Engineer: The target is a bacterial HEPN domain-containing protein: MPANLLIVKAKRFIQSANVLEKDGDYDSAASRLYYAMFFIAQVLLDTKSIAYSSHKAVISGFGQHFVKTGEFDPRFHRALISGFGRRQLGDYAVESGLQRSDIEAMRKDVEAFLASAQEWVKQAS
The starting nanobody, numbered sequentially along its chain, is: QWQLVESGGGLVQAGGSLRLSCTASGFTISDFFLGWYRQTAGNEREWVAWIVEEEFPAYADSVKGRFTISRDNAKNTVYLQMNSLKPEDTAVYYCAAYDDDDDDGDDTFYWGQGTPVTVSS

A model of the two together, with the target as the first chain:
């Protein structure tokens, strides 16, 4: 998927999470925020000509190519892994008991990640 | 047939330590994300920690600084070192293993049967 479309999609997912948070649907809001980070990580990997679509490849790839290198703050990798862990539980779809404050913290990380990624893309062009 | 078998749970006083182990059989953990979840009686299962390769651990805020996840691929085993235990840490602890491929839509999520941990005050 072209990188500019993924940034647009990430922004839409953040906006959707805001709506879901106001509606009290914190599990859905967390899922949207996780996918926003997922798309942001895909954009960053694309700037190094790497195209992954699986959760494992994108999460590992961002860590290896952007965090281990010191180019991005490990905070964003931890946020991505945390979002992954809370969202998906295989054979047991688990309501996590997330609170509004958890969603607010996630949103701050996602917004900072988006801002850092947009700056990276602008300077790497 | 695959299995994940947790061990090392038990009863411990608040402030104490336990080390949980989870050994895989029927598959090799080296290509998997590995993690721990926990569940208290009557509540939902919550995420505790993941390790992405050996270099990228992440923790729930409630356990950060007290718990350490690690893996030993040669022993096909993942560990959770739990220090400074609190009564709130009382739960059944489950290890988990996650794999997918880059084609999307096919993923594998394995669970253990759980090991109970009781932290008394």
């Amino acid at each position: 998927m072209p990188a500019n479309l993924l940034i647009v999609k990430a922004k839409r997912f953040i906006q959707s999470a805001n709506v879901l948070e106001k509606d009290g649907d914190y599990d859905s809001a967390a899922s949207r925020l996780y996918y926003a980070m997922f798309f942001i990580a895909q954009v960053l990997l694309d700037t190094k000509s790497i195209a992954y679509s699986s959760h494992k490849a994108v999460i590992s790839g961002f860590g290896q190519h952007f965090v281990k290198t010191g180019e991005f703050d490990p905070r964003f990798h931890r946020a991505l892994i945390s979002g992954f862990g809370r969202r998906q539980l295989g054979d047991y779809a688990v309501e996590s008991g997330l609170q509004r404050s958890d969603i607010e913290a996630m949103r701050k990380d996602v917004e900072a990640f988006l801002a850092s990624a947009q700056e990276w893309v602008k300077q790497a062009s | 047939q695959w299995q994940l078998v947790e061990s090392g749970g038990g009863l411990v006083q608040a402030g104490g330590s336990l080390r949980l182990s989870c050994t895989a059989s029927g598959f090799t953990i080296s290509d998997f994300f590995l993690g721990w979840y926990r569940q208290t009686a009557g509540n939902e299962r919550e995420w505790v920690a993941w390790i992405v390769e050996e270099e990228f651990p992440a923790y729930a805020d409630s356990v950060k600084g007290r718990f350490t996840i690690s893996r030993d691929n040669a022993k096909n085993t993942v560990y959770l070192q739990m220090n400074s235990l609190k009564p709130e840490d009382t739960a059944v602890y489950y290890c988990a293993a996650y794999d997918d491929d880059d084609d999307d839509g096919d993923d594998t999520f394995y669970w253990g049967q759980g090991t109970p941990v009781t932290v008394s005050s």

Analyst: All structures and binding outcomes here are computed rather than measured.

Engineer: What does p.Phe56Ile do in the binder's CDR2 loop?

Analyst: It is predicted to diminish binding. Phe56 rests against target Gly63, Lys68 and His77, while isoleucine keeps only His77. Binder Phe109 gains contact with target Tyr92, but that apparently cannot make up for losing the broad ring.

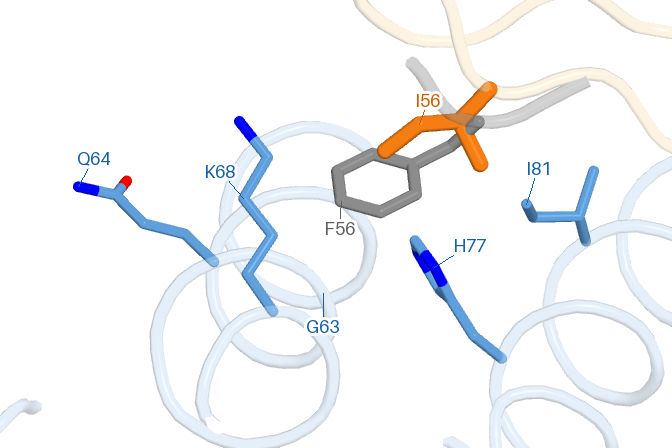
Binder p.Phe56Ile, with the old side chain gray, the new one orange, and target residues including Gly63, Lys68 and His77 blue. The close-ups each come from a single predicted structure, whose polar contacts are dashed; the text goes by what most predictions agree on, which may be fewer bonds.

Engineer: What about p.Asp100Arg in CDR3?

Analyst: It is predicted to be very harmful. Asp100 hydrogen-bonds to target Ser54 and the backbone of His55 and Lys56. The arginine design cannot be placed reliably, but a long, positive side chain probably suits this helix start poorly, since exposed backbone amides favor acceptors.

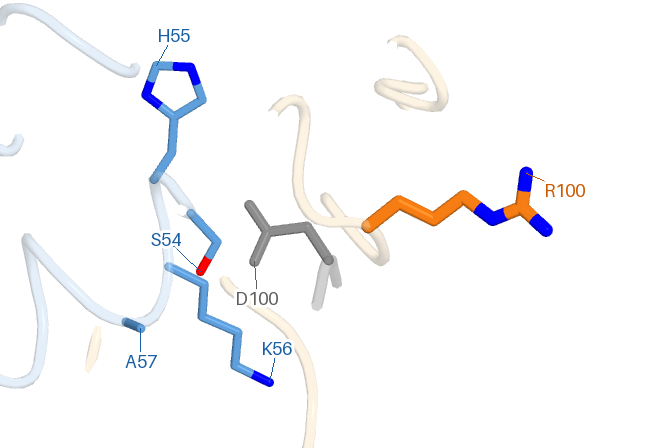
Binder p.Asp100Arg near target Ser54, His55 and Lys56.

Engineer: And p.Ala58Leu in CDR2?

Analyst: That is predicted to diminish binding sharply. Ala58 sits against target Ile81. No dependable arrangement emerges with leucine, so crowding is only a possible explanation.

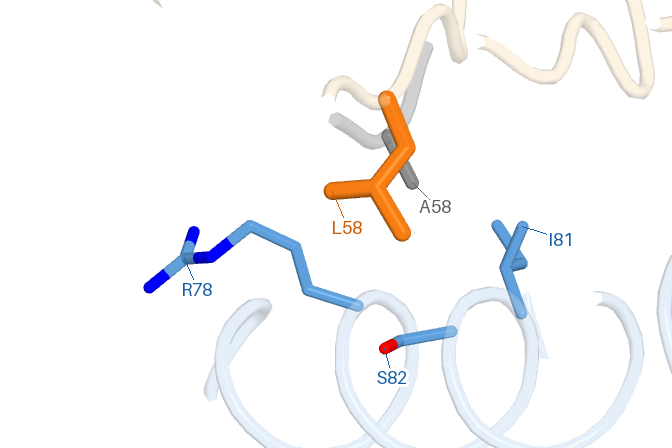
Binder p.Ala58Leu beside target Arg78, Ile81 and Ser82.

Engineer: How does p.Ala58Phe fare?

Analyst: It too is predicted to be very harmful, and its contacts are uncertain. Alanine's methyl group seems to fit against target Ile81 where larger hydrophobic groups cannot.

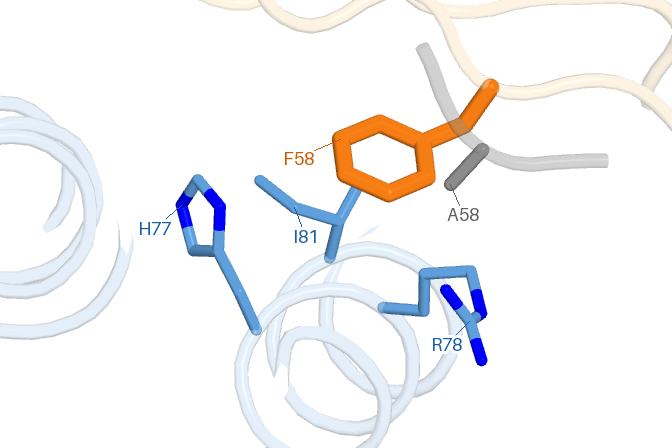
Binder p.Ala58Phe beside target His77, Arg78 and Ile81.

Engineer: What happens with p.Phe56Arg?

Analyst: The substitution is predicted to diminish binding greatly, leaving no trustworthy model of the complex. Where the ring lies against target Lys68 and His77, a positive charge may be repelled by the lysine.

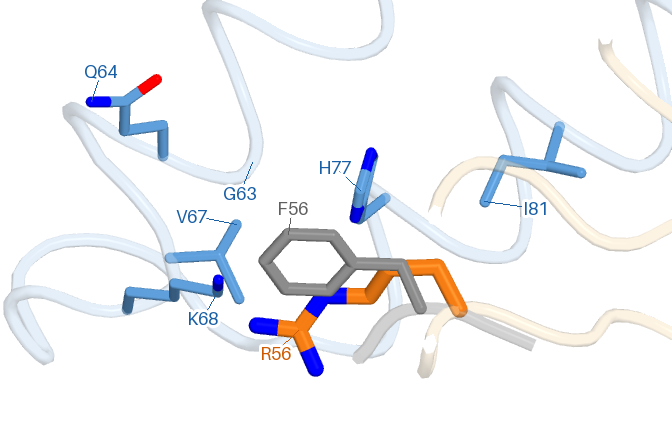
Binder p.Phe56Arg near target Gly63, Lys68 and His77.

Engineer: Suppose CDR3 takes p.Tyr98Lys, p.Asp100Thr and p.Asp102Ser together.

Analyst: The combination is predicted to be very harmful. Originally, Tyr98 touches target Phe84, and the aspartates hydrogen-bond along the target backbone from Ser53 to Lys56. The new contacts are unresolved. Losing a ring and negative charge could both matter, but no single substitution can be blamed.

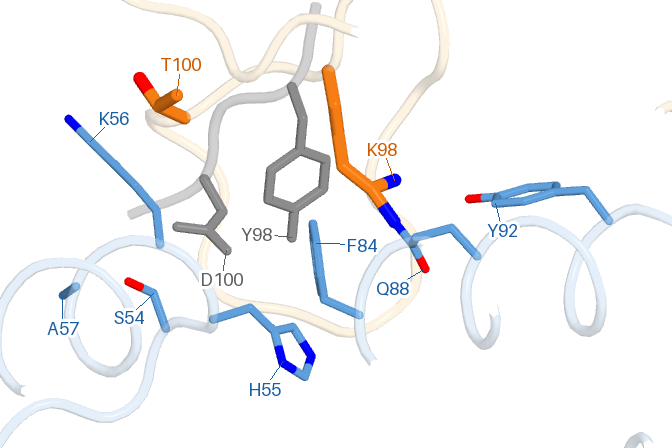
Binder p.Asp100Thr and p.Tyr98Lys with target Ser54, Lys56 and Phe84.

Engineer: What does p.Phe56Gln give?

Analyst: It is predicted to be harmful. Like isoleucine, glutamine keeps target His77 but loses Gly63 and Lys68, and binder Glu55 also stops packing against that lysine. Neither an aliphatic nor a polar replacement seems to cover the surface as the ring does.

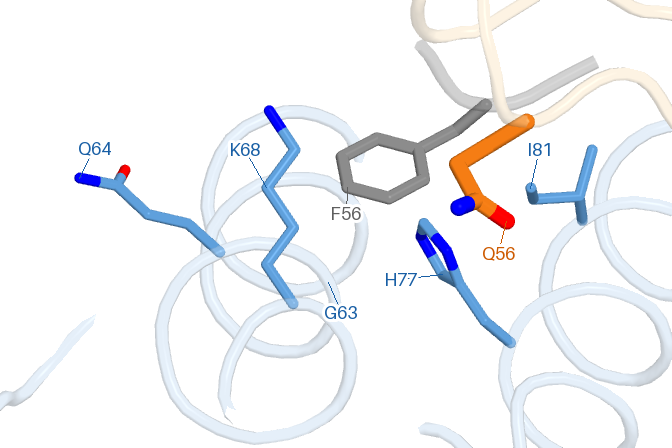
Binder p.Phe56Gln near target Gly63, Lys68 and His77.

Engineer: How about p.Val52Ile and p.Phe56Gly in CDR2, with p.Asp103Arg in CDR3?

Analyst: Together they are predicted to diminish binding severely. Beforehand, Val52 touches target Ile81 and Asp103 has no stable partner; afterward, the binder's placement is uncertain. Removing the Phe56 ring is a plausible cause, though this design does not isolate it.

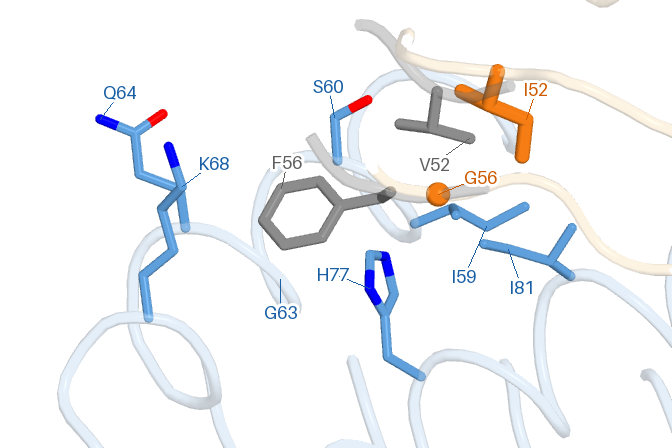
Binder p.Val52Ile and p.Phe56Gly with target Ile59, Lys68, His77 and Ile81.

Engineer: And p.Asp31Leu and p.Phe33Tyr in CDR1, with p.Phe109Ile in CDR3?

Analyst: This set is predicted to be very harmful. In the starting design, Asp31 makes a backbone hydrogen bond with target Lys56, binder Phe33 nestles among target Lys56, Ile59 and Phe84, and binder Phe109 grazes target Gln88. Burying a tyrosine hydroxyl might be costly, but without a reliable structure the cause stays open.

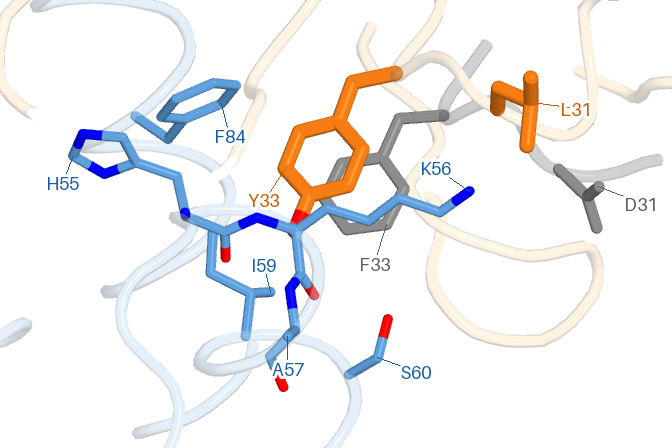
Binder p.Phe33Tyr and p.Asp31Leu with target Lys56, Ile59 and Phe84.

Engineer: What comes of p.Asp102Glu in CDR3?

Analyst: It is predicted to boost binding, making this the best design so far. Glutamate preserves aspartate's contact with target Tyr52 and its hydrogen bonds to the backbone of Ser53 and Ser54. It adds bonds to both serine side chains and packing against target Ser54 and Ala57, so the extra methylene probably improves its reach. Elsewhere, binder Ala58 meets target Arg78, and binder Phe109 meets target Tyr92.

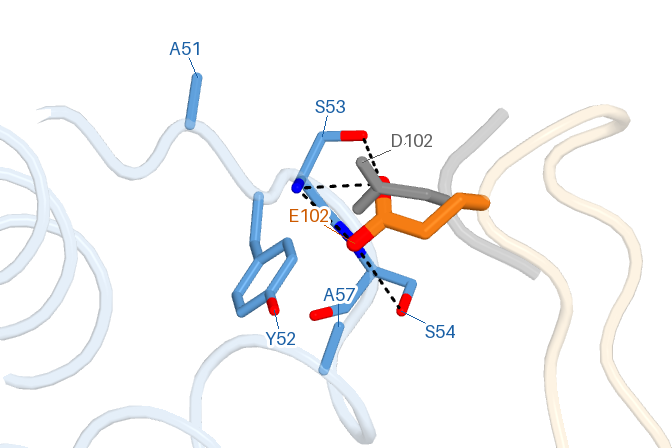
Binder p.Asp102Glu beside target Tyr52, Ser53, Ser54 and Ala57.

Engineer: Keeping Glu102, what does p.Phe109Asn do?

Analyst: It is predicted to be helpful and is carried forward. The ring's packing against target Gln88 and Tyr92 gives way to a hydrogen bond with Gln88. A small amide may be a better partner for that polar side chain.

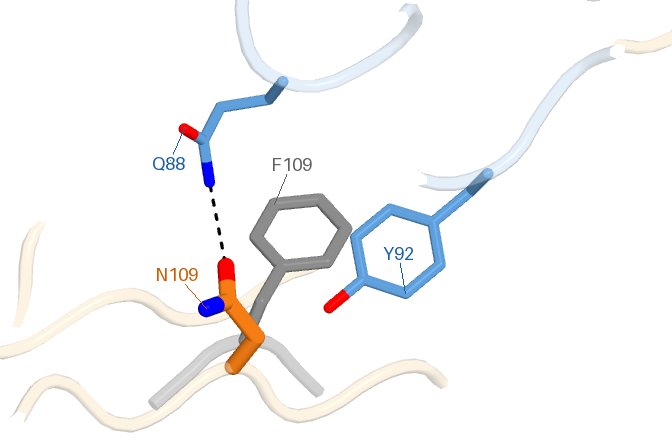
Binder p.Phe109Asn near target Gln88 and Tyr92.

Engineer: From there, what about p.Asp31Asn, p.Asp100Asn and p.Asn109Asp?

Analyst: They are predicted to diminish binding greatly. Position 31 keeps its backbone bond, but Asn100 loses aspartate's hold on target Ser54, His55 and Lys56, and Asp109 loses target Gln88. Binder Glu102 also sheds some contacts, and binder Asp61 approaches the like-charged target Asp102. Acids and amides seem not to be freely interchangeable here, although the individual effects cannot be separated.

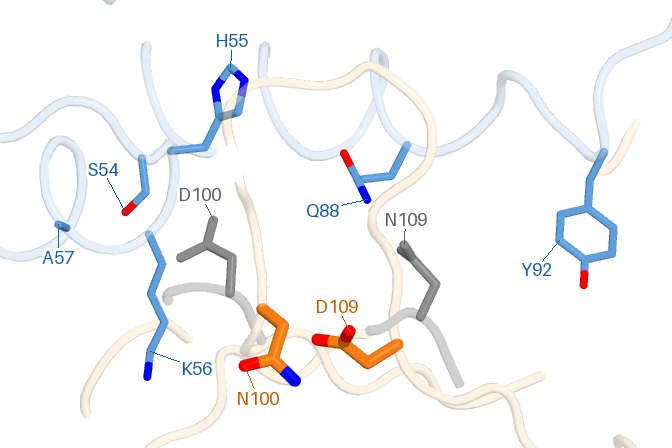
Binder p.Asp100Asn and p.Asn109Asp with target Ser54, Lys56 and Gln88.

Engineer: How does p.Glu55Asp in CDR2 fare?

Analyst: It is predicted to be harmful. The shorter acid retains the salt bridge to target Lys68 but no longer lies against it, and binder Glu102 loses target Ala57. Those losses may outweigh a new contact between binder Trp50 and target Gln88.

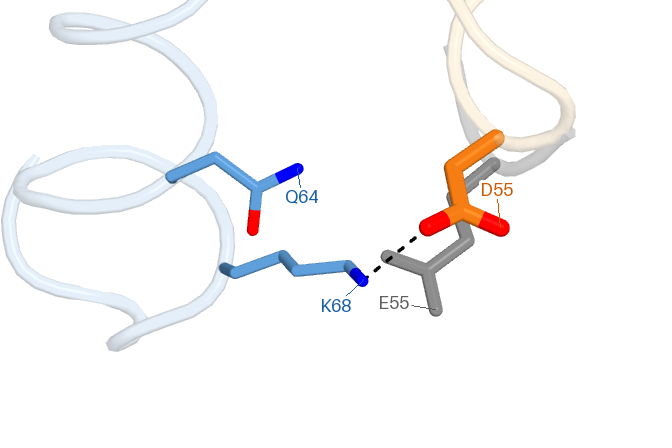
Binder p.Glu55Asp near target Gln64 and Lys68.

Engineer: And p.Glu53Asp in the same loop?

Analyst: That is predicted to be harmless but without clear benefit, so it is not kept. Glutamate only brushes target Ser60 and aspartate only brushes target Lys68, which suggests little is at stake.

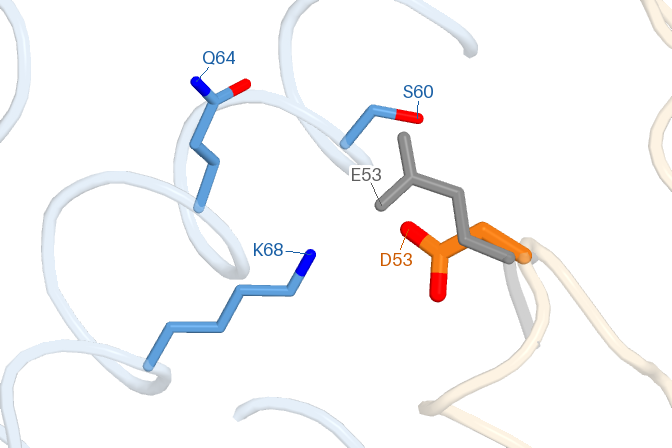
Binder p.Glu53Asp near target Ser60, Gln64 and Lys68.

Engineer: What is the effect of p.Ala58Pro?

Analyst: It is predicted to be very harmful. Proline keeps alanine's contacts with target Arg78 and Ile81 and adds Ser82, but its neighbors suffer. Binder Glu55 loses both its packing and its salt bridge with target Lys68, which pairs with binder Glu53 instead, and binder Phe56 comes away from target Gly63. The bulkier, rigid residue probably distorts CDR2, so a contact gained at one position costs others along the loop.

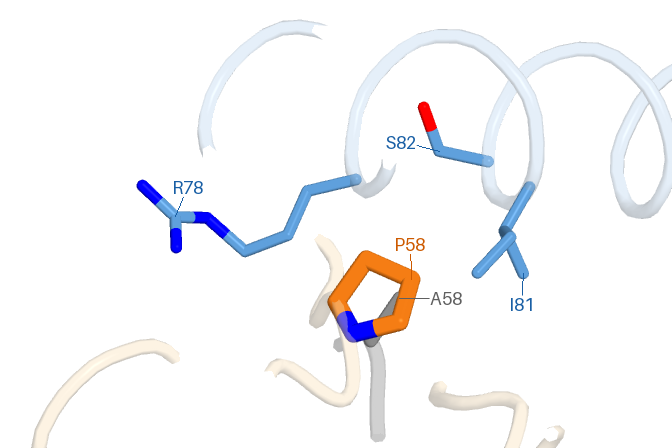
Binder p.Ala58Pro beside target Arg78, Ile81 and Ser82.

Engineer: What if p.Glu53Asp and p.Glu55Asp come together with p.Asp107Glu in CDR3?

Analyst: The trio is predicted to boost binding, and all three enter the best design so far. Asp53 now hydrogen-bonds to target Ser60, and Asp55 keeps the bridge to target Lys68. Glu107 forms a salt bridge with target Arg87, where aspartate has no lasting contact. Binder Glu102 again loses target Ala57. The longer reach at 107 is an appealing explanation, since neither CDR2 substitution helps alone, but the three may depend on one another.

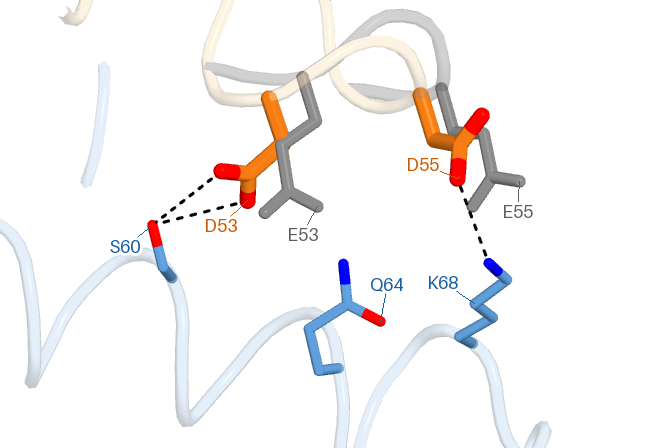
Binder p.Glu55Asp and p.Glu53Asp with target Ser60, Gln64 and Lys68.

Engineer: On that design, what do p.Ile29Phe in CDR1, p.Asp55Glu and p.Asn109Ile do?

Analyst: They are predicted to diminish binding, and none is kept. Position 29 has no lasting target contact with either side chain. Glu55 loses aspartate's bridge to target Lys68, and Ile109 trades the hydrogen bond with target Gln88 for packing against target Leu89. Binder Asp53 switches from target Ser60 to Lys68, and binder Trp111 loses its hydrogen bond to target Tyr92. The lost polar contacts may outweigh a new bridge from binder Asp31 to target Lys56, but each substitution's share is unknown.

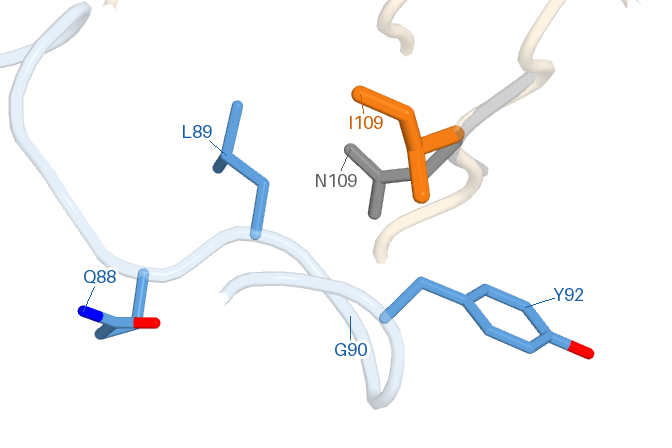
Binder p.Asn109Ile near target Gln88, Leu89 and Tyr92.

Engineer: How about p.Phe33His in CDR1?

Analyst: This design is predicted to be very harmful to binding. Histidine stays against target Lys56 and gains a hydrogen bond to Ser60, but gives up phenylalanine's contacts with target Ile59 and Phe84. Binder Tyr37 also stops packing against target Gly85, and binder Glu102 loses its bond to the backbone of target Ser54. A smaller, more polar ring probably fills this hydrophobic patch poorly.

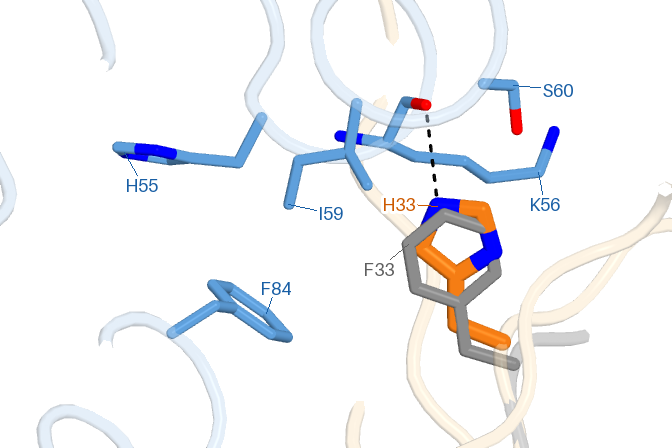
Binder p.Phe33His among target Lys56, Ile59, Ser60 and Phe84.

Engineer: Which design is best overall?

Analyst: The one carrying p.Glu53Asp, p.Glu55Asp, p.Asp102Glu, p.Asp107Glu and p.Phe109Asn. Together they are predicted to boost binding greatly over the start, and the interface is modelled with confidence. Its sequence is: QWQLVESGGGLVQAGGSLRLSCTASGFTISDFFLGWYRQTAGNEREWVAWIVDEDFPAYADSVKGRFTISRDNAKNTVYLQMNSLKPEDTAVYYCAAYDDDEDDGDETNYWGQGTPVTVSS

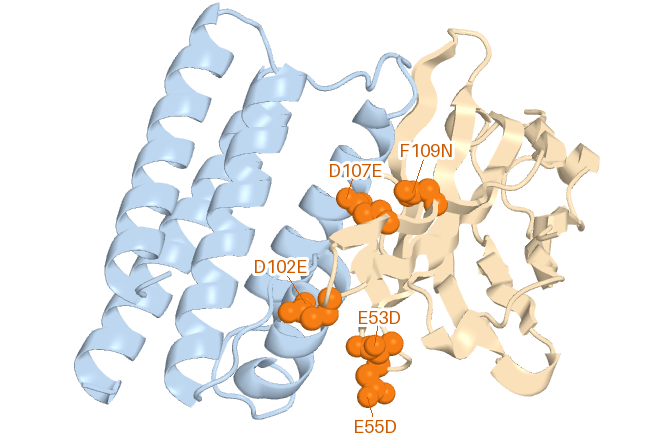
The whole final complex, with the target pale blue, the binder pale orange and the side chains that differ from the start as orange spheres.

Engineer: What does this target want from a binder?

Analyst: The predictions favor a hydrophobic center bordered by acids. Binder Phe33, Trp50, Val52 and Tyr98 cover target Ile59, Ile81 and Phe84, with the binder's framework residues Tyr37 and Trp47 alongside. Phenylalanine is preferred at 56, where it spans target Gly63, Lys68 and His77, and a small alanine at 58.

Around that center, binder Asp100 and the longer Glu102 hydrogen-bond along target Ser53 to Lys56. Binder Asp99, Asp55 and Glu107 pair with target Lys56, Lys68 and Arg87, respectively, and binder Asp53 bonds to target Ser60, though the substitutions at 53, 55 and 107 show a predicted benefit only as a set. At 109, a small amide that reaches target Gln88 is favored.

The predictions argue against a polar ring at 33, losing the ring at 56, bulk or proline at 58, and positive charge at 56 or 100.